# Tuning a nanobody against rat glutathione S-transferase alpha-5

The starting design is a 117-residue nanobody modelled against the helices of the C-terminal domain of rat glutathione S-transferase alpha-5.

Target: DMKERALIDMYAEGVADLELMVLYYPYMPPGEKEASLAKIKDKARNRYFPAYEKVLKSHGQDYLVGNKLSRADVSLVELLYHVEEMDPGIVDNFPLLKALRTRVSNLPTVKKFLQPGSQRKPF

Starting nanobody: EVQLVESGGGLVQPGRSLTLSCAASGFTFRIAFTGWYRQAPGKQRELVAAIYRSASLPADSVKGRFTISRDNAKNSIYLQMNSLRPEDTALYYCAAAGYFGRYFQYWGQGTQVTVSS

A model of the two together, with the target as the first chain:
């Protein structure tokens, strides 16, 4: 339905700026890395993760939109994995996001897609 | 198998423009972290532009001269290089990270850009 497609688009794109900061981090000049890491952690802890936790809390369902897996969930889970590598334990502060991460990562189609070397079509 | 193929390099005069292209097979750029690297002789490899979904960085960091873009229909990314200088002379590589990957996993062979008068 058009409302669900709009929400999926919004949530999937809502993480793009932070994810780009995370993905760029290893390639930054050494003198800039400490400040960037602090900013990434702050944005994740205080803005991005609380917002998505609130979405899941607001409807109580297993996924962001329509109670079914969408590319919005995959995009968010990708961000969760990347930020956890930088700040272990951060997702423990967000129990619904933690549950979503586990749920998405354990789906047969997603689990198969995560195997090393596989070619994938995420959804 | 994933293949990234660069094209568009060449010899150009200072002040001119050049557009590099990178086409992918076995891989989809639409949702992947991808970008352009360059390496001049005797220099360290340098990431000059990157793109992820609707966000790009450092598209303007090369002093407003280089712009990265993506054409999802052609499954290609581009590097528009304006106001070229001799110090831009380098082998330019297209690169992409795998799904859930943080690091560039796939690399092209590179295309040579030479800027000299």
């Amino acid at each position: 339905d058009m409302k669900e497609r709009a929400l999926i688009d919004m949530y999937a794109e809502g993480v793009a700026d932070l994810e780009l900061m995370v993905l760029y981090y290893p390639y930054m000049p050494p003198g800039e890395k400490e400040a960037s890491l602090a900013k990434i952690k702050d944005k994740a802890r205080n803005r991005y993760f609380p917002a998505y936790e609130k979405v899941l809390k607001s409807h109580g369902q297993d996924y962001l939109v329509g109670n079914k897996l969408s590319r919005a969930d995959v995009s968010l889970v990708e961000l969760l994995y990347h930020v956890e590598e930088m700040d272990p334990g951060i997702v423990d502060n967000f129990p619904l996001l933690k549950a979503l991460r586990t749920r998405v990562s354990n789906l047969p189609t997603v689990k198969k897609f995560l195997q090393p070397g596989s070619q994938r079509k995420p959804f | 198998e994933v293949q990234l193929v660069e094209s568009g390099g060449g010899l150009v005069q200072p002040g001119r423009s050049l557009t590099l292209s990178c086409a992918a097979s076995g891989f989809t750029f639409r949702i992947a972290f991808t970008g352009w690297y360059r390496q001049a002789p005797g220099k360290q490899r340098e990431l000059v532009a990157a793109i992820y979904r609707s966000a790009s960085l450092p598209a303007d960091s090369v002093k407003g001269r280089f712009t990265i873009s993506r054409d999802n229909a052609k499954n290609s990314i581009y590097l528009q290089m304006n106001s070229l200088r001799p110090e831009d002379t380098a082998l330019y590589y297209c690169a992409a990270a795998g799904y859930f990957g943080r690091y560039f996993q796939y690399w092209g062979q590179g295309t040579q850009v030479t800027v000299s008068s």

Numbering runs sequentially along each chain, not by an antibody scheme. The binder's CDR2 loop lies along target A16, E19, L20, L23 and Y24, while CDR1 and the framework help cover target Y27. CDR3 reaches across to target H82 and E85.

All structures and binding outcomes here are computed predictions, not measurements. Each step makes one replacement in the parent, the best design so far.

## 1. G101L

Binder G101, in CDR3, grazes target L23 and H82. Does G101L weaken or strengthen predicted binding?

It weakens it, and the variant has no reliable pose. Leucine may need more room than the loop offers, or the backbone may need glycine's flexibility.

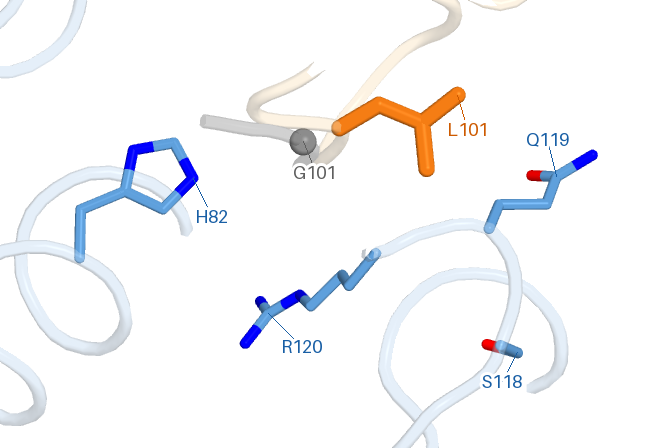
G101L near target H82, Q119 and R120, with the old side chain gray, the new one orange and target residues blue. Here and below, any dashes link polar atoms that lie close in one sampled model; a bond that most other predictions lack is treated as absent in the text.

## 2. Y103V

Binder Y103, in CDR3, rests on target P26. What does Y103V do to predicted affinity?

It raises it, making this the new parent. Valine only brushes target Y27, but binder A50 and D60 gain contacts with target Y24 and E32, respectively, while binder Y99 and F100 shed some packing. Removing the ring may let the nanobody settle differently.

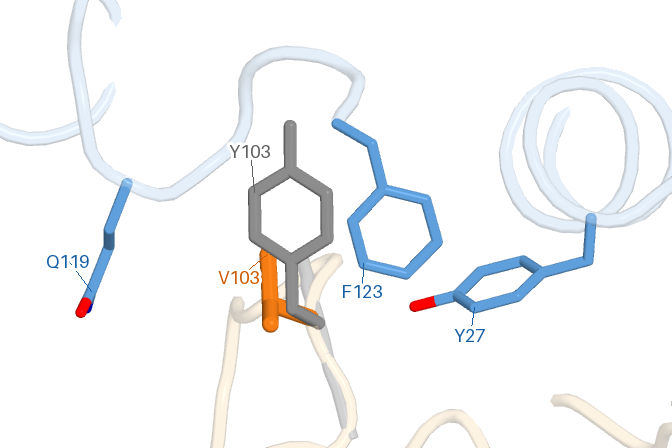
Y103V near target Y27, Q119 and F123, with the old binder laid onto the new pose.

## 3. A50L

Binder A50, in CDR2, sits against target Y24. Is A50L expected to increase affinity?

No, a decrease is expected. Leucine still meets target Y24, but despite gains elsewhere, binder F33 and Y52 both lose target L20. The added bulk probably pushes its neighbors off this hydrophobic patch.

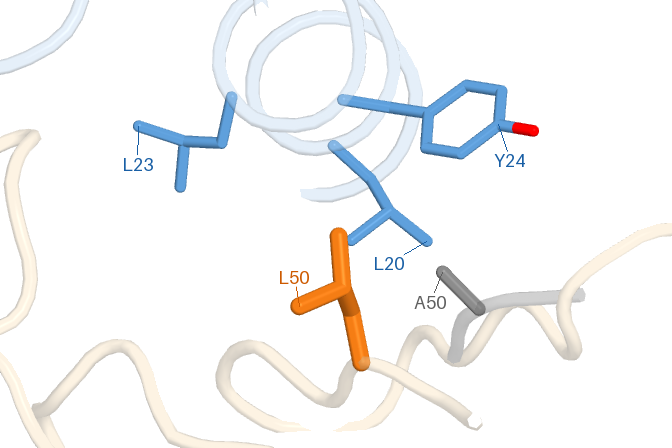
A50L beside target L20, L23 and Y24.

## 4. G101S

Binder G101 now lightly touches target L23 and R120. Is modelled binding diminished in the G101S variant?

Yes, it is diminished. Serine skims target L23, while binder Y37 loses target Y27 and binder A50 loses target Y24. Even a small side chain seems to disturb the loop's fit.

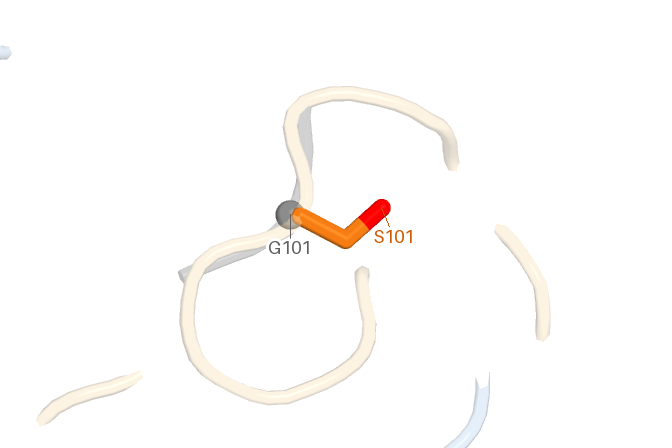
G101S, with no target residue close enough to draw.

## 5. F104Q

Binder F104, in CDR3, lies against target Y27 and makes a backbone hydrogen bond with it. Is F104Q a predicted gain, loss, or wash?

A large loss. Glutamine hardly reaches target Y27, suggesting that a flexible polar side chain cannot replace the ring's broad hydrophobic face.

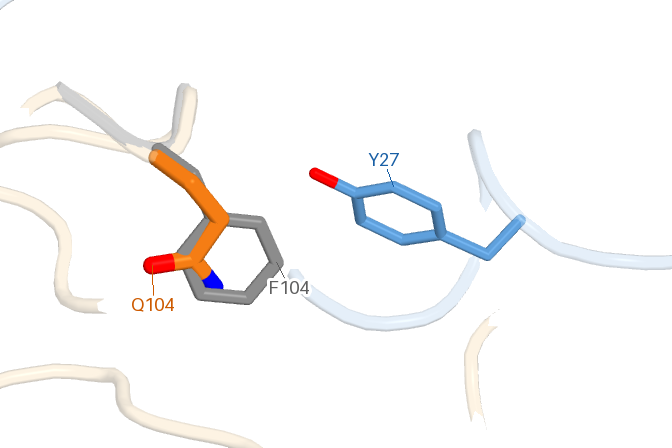
F104Q beside target Y27.

## 6. R102N

Binder R102, in CDR3, contacts target L23 and H82, with a salt bridge to target E85 and a backbone hydrogen bond to target Y27. Does R102N weaken or strengthen computed binding?

It weakens it greatly, leaving no dependable pose. Asparagine is neutral and short, so it probably sacrifices both the charge pair and arginine's reach.

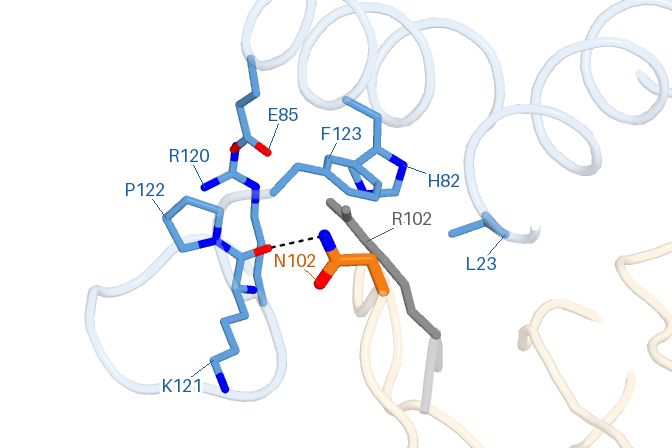
R102N near target L23, H82 and E85.

## 7. Y52W

Binder Y52, in CDR2, nestles among target A16, E19, L20 and L23. What does Y52W do to predicted affinity?

It lowers it sharply, and the binder cannot be placed with confidence. Tryptophan remains aromatic, but its double ring may be too large here.

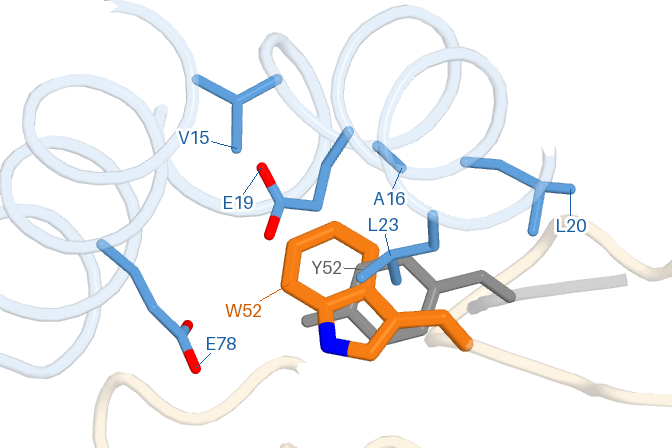
Y52W among target A16, E19, L20 and L23.

## 8. Y52K

The same binder tyrosine touches acidic target E19 as well as that hydrophobic patch. Is Y52K expected to increase affinity?

No, a decrease is expected. Lysine keeps target E19 and L23 and forms a salt bridge with target E78, but leaves target A16 and L20. The charge pair apparently cannot repay the lost packing.

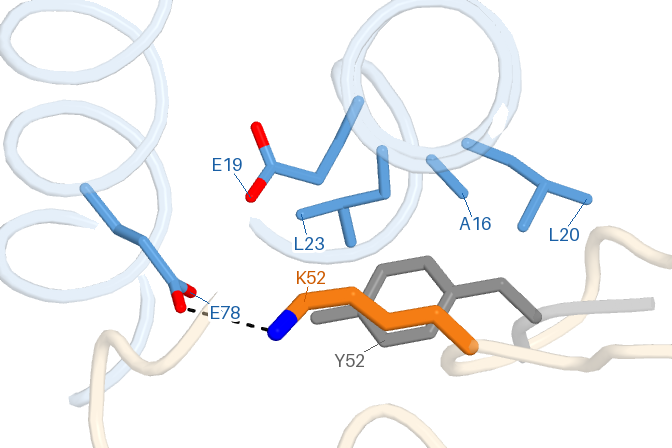
Y52K near target E19, L23 and E78.

## 9. Q105F

Binder Q105, in CDR3, makes only glancing contact with target Q119. Is predicted binding diminished in the Q105F variant?

Yes, severely, and no convincing pose emerges. The faint original contact does not explain so large an effect.

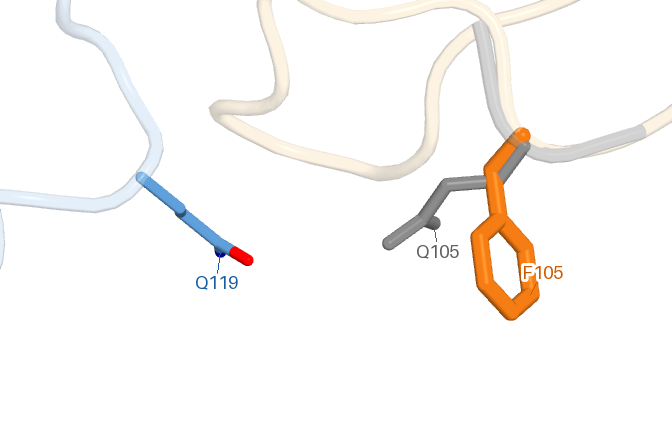
Q105F beside target Q119.

## 10. S56R

Binder S56, in CDR2, just reaches target L20. A quick check on S56R: predicted gain, loss, or wash?

A loss. Arginine likewise only grazes target L20; binder F100 gains target E78, while binder A50 loses target Y24. A long, charged side chain may sit poorly beside this hydrophobic surface.

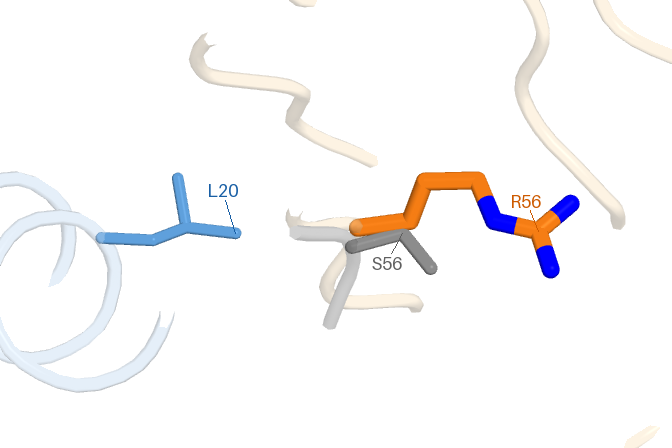
S56R beside target L20.

## 11. A55K

Binder A55, in CDR2, fits against target A16, D17 and L20. Does A55K weaken or strengthen modelled binding?

It weakens it. Lysine keeps those contacts and adds target E13, but binder S54 loses its backbone hydrogen bond to that glutamate. Making room for lysine may cost more than the nearby acidic residues offer.

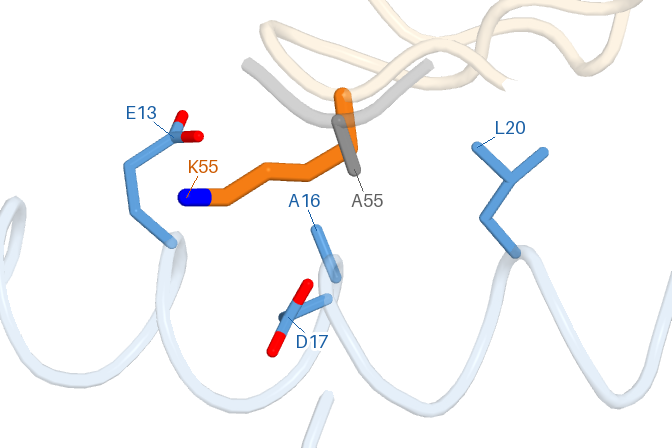
A55K among target E13, A16, D17 and L20.

## 12. G101W

Binder G101 remains in marginal contact with target L23 and R120. What does G101W do to computed affinity?

It lowers it greatly, with no trustworthy pose. Serine, leucine and tryptophan all trail glycine, the largest by most, which suggests a tight turn with little spare room.

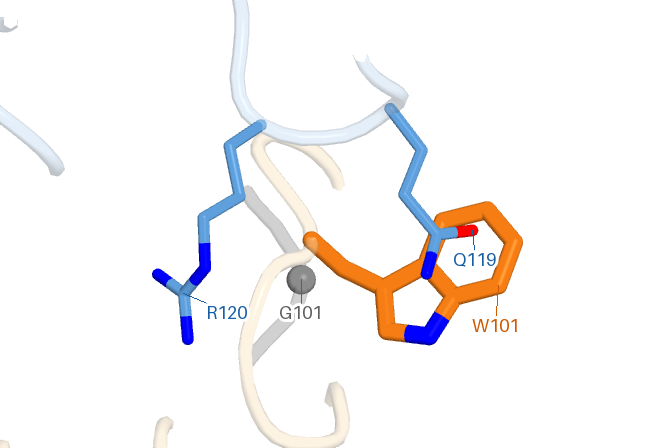
G101W near target Q119 and R120.

## 13. Y52H

Binder Y52 still covers target A16, E19, L20 and L23. Is Y52H, with its smaller ring, expected to increase affinity?

No, a decrease is expected. The pose shifts, and histidine hydrogen-bonds to target E78 while giving up target A16 and L20. As with lysine, a polar link seems a poor trade for tyrosine's fit.

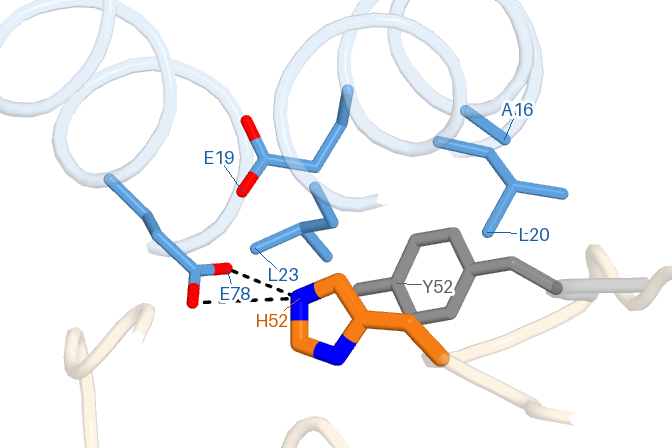
Y52H near target A16, E19, L20, L23 and E78.

## 14. S56T

Binder S56 sits at the edge of target L20. Is predicted binding diminished in the S56T variant?

No, it is enhanced, and S56T joins Y103V in the parent. Threonine itself scarcely touches target L20, but neighboring binder L57 gains target M21. The small branched side chain may steady CDR2 and help indirectly.

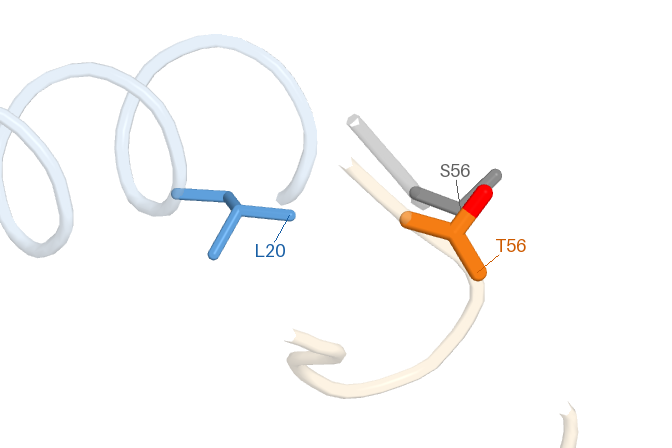
S56T beside target L20.

## 15. F100G

Binder F100, in CDR3, presses against target V74, E78 and F113. Is F100G a predicted gain, loss, or wash?

A gain, and it is carried forward. Glycine has no persistent target contact, so the contacts do not explain the result. Perhaps a second glycine beside binder G101 lets CDR3 relax.

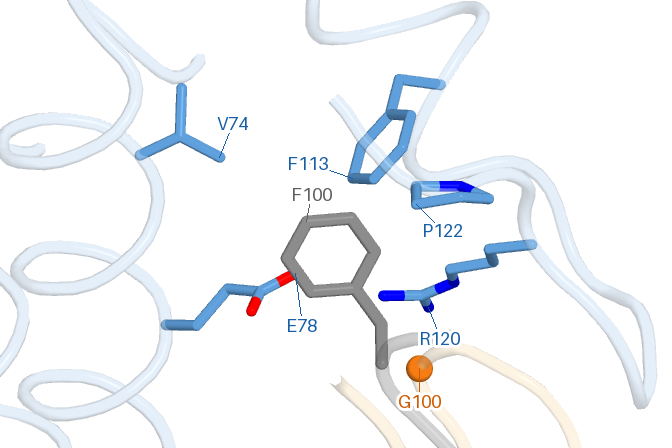
F100G near target V74, E78 and F113.

## 16. L57F

Binder L57, in CDR2, lies across target L20, M21 and Y24. Does L57F weaken or strengthen predicted binding?

It weakens it greatly, and the pose becomes uncertain. Both residues are hydrophobic, so shape is the likely problem: a flat ring may not fit where leucine does.

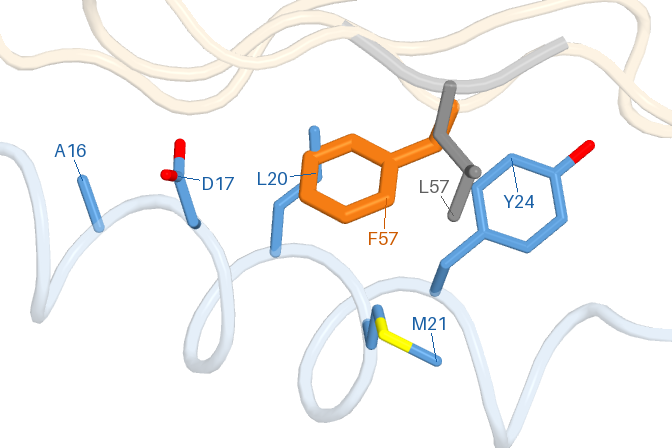
L57F near target L20, M21 and Y24.

## 17. F104P

Binder F104 still holds target Y27 through packing and a backbone hydrogen bond. What does F104P do to modelled affinity?

It lowers it sharply, with no reliable placement. Proline removes the aromatic ring, lacks a backbone NH and restricts the chain, any of which could undo this contact.

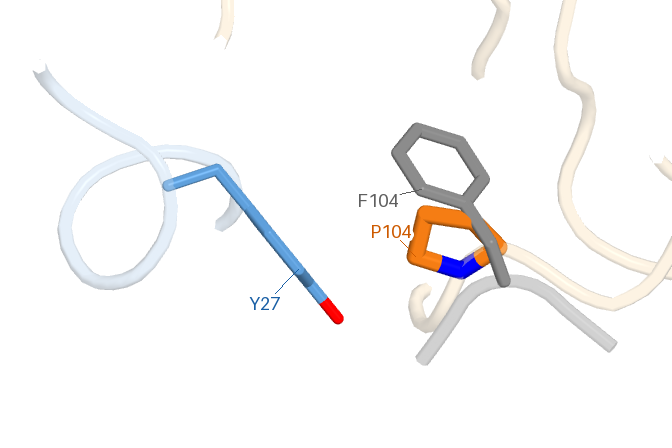
F104P beside target Y27.

## 18. Q105H

Binder Q105 has no lasting target contact in this parent. Is Q105H expected to increase affinity?

No, little change is expected, and the parent keeps glutamine. Histidine also makes no consistent contact, which may be why the exchange matters little.

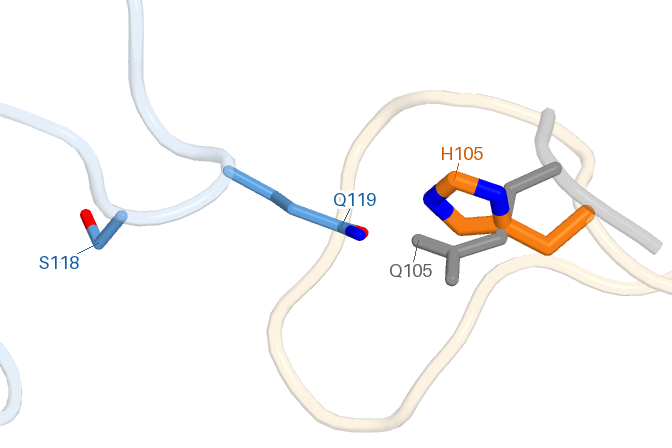
Q105H near target S118 and Q119.

## What this target wants

The best design carries Y103V, S56T and F100G. It is predicted to bind far better than the start, with a confidently modelled interface.

Final nanobody: EVQLVESGGGLVQPGRSLTLSCAASGFTFRIAFTGWYRQAPGKQRELVAAIYRSATLPADSVKGRFTISRDNAKNSIYLQMNSLRPEDTALYYCAAAGYGGRVFQYWGQGTQVTVSS

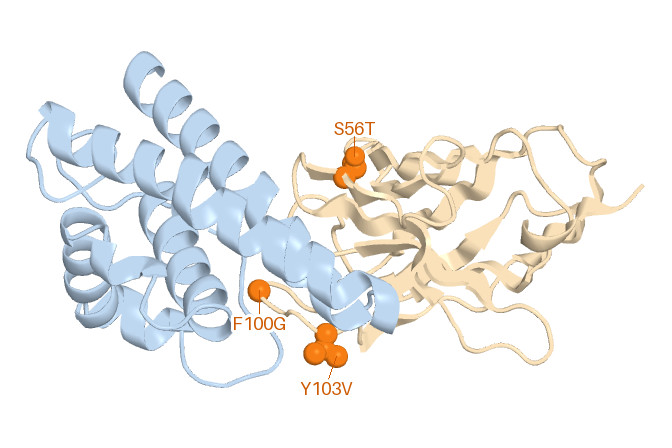
The final complex, with the target pale blue, the binder pale orange and side chains that differ from the start as orange spheres.

The predictions favor closely fitted hydrophobic and aromatic packing along the target helix from A16 to Y27. Binder F33, Y37, L47 and F104 surround target Y27, with the ring at 104 preferred over glutamine or proline. Tyrosine at binder 52 and leucine at 57 cover the patch around target L20, flanked by small alanines at binder 50 and 55. Binder R102 supplies the length and positive charge to pair with target E85.

Around these anchors, the predictions favor compact binder residues: threonine at 56, valine at 103, and glycine at 100 and 101. They disfavor extra bulk at binder 50, 52, 57 and 101, long positive side chains at 52, 55 and 56, and phenylalanine at 105. In these models, a new polar contact does not make up for lost packing on the central helix.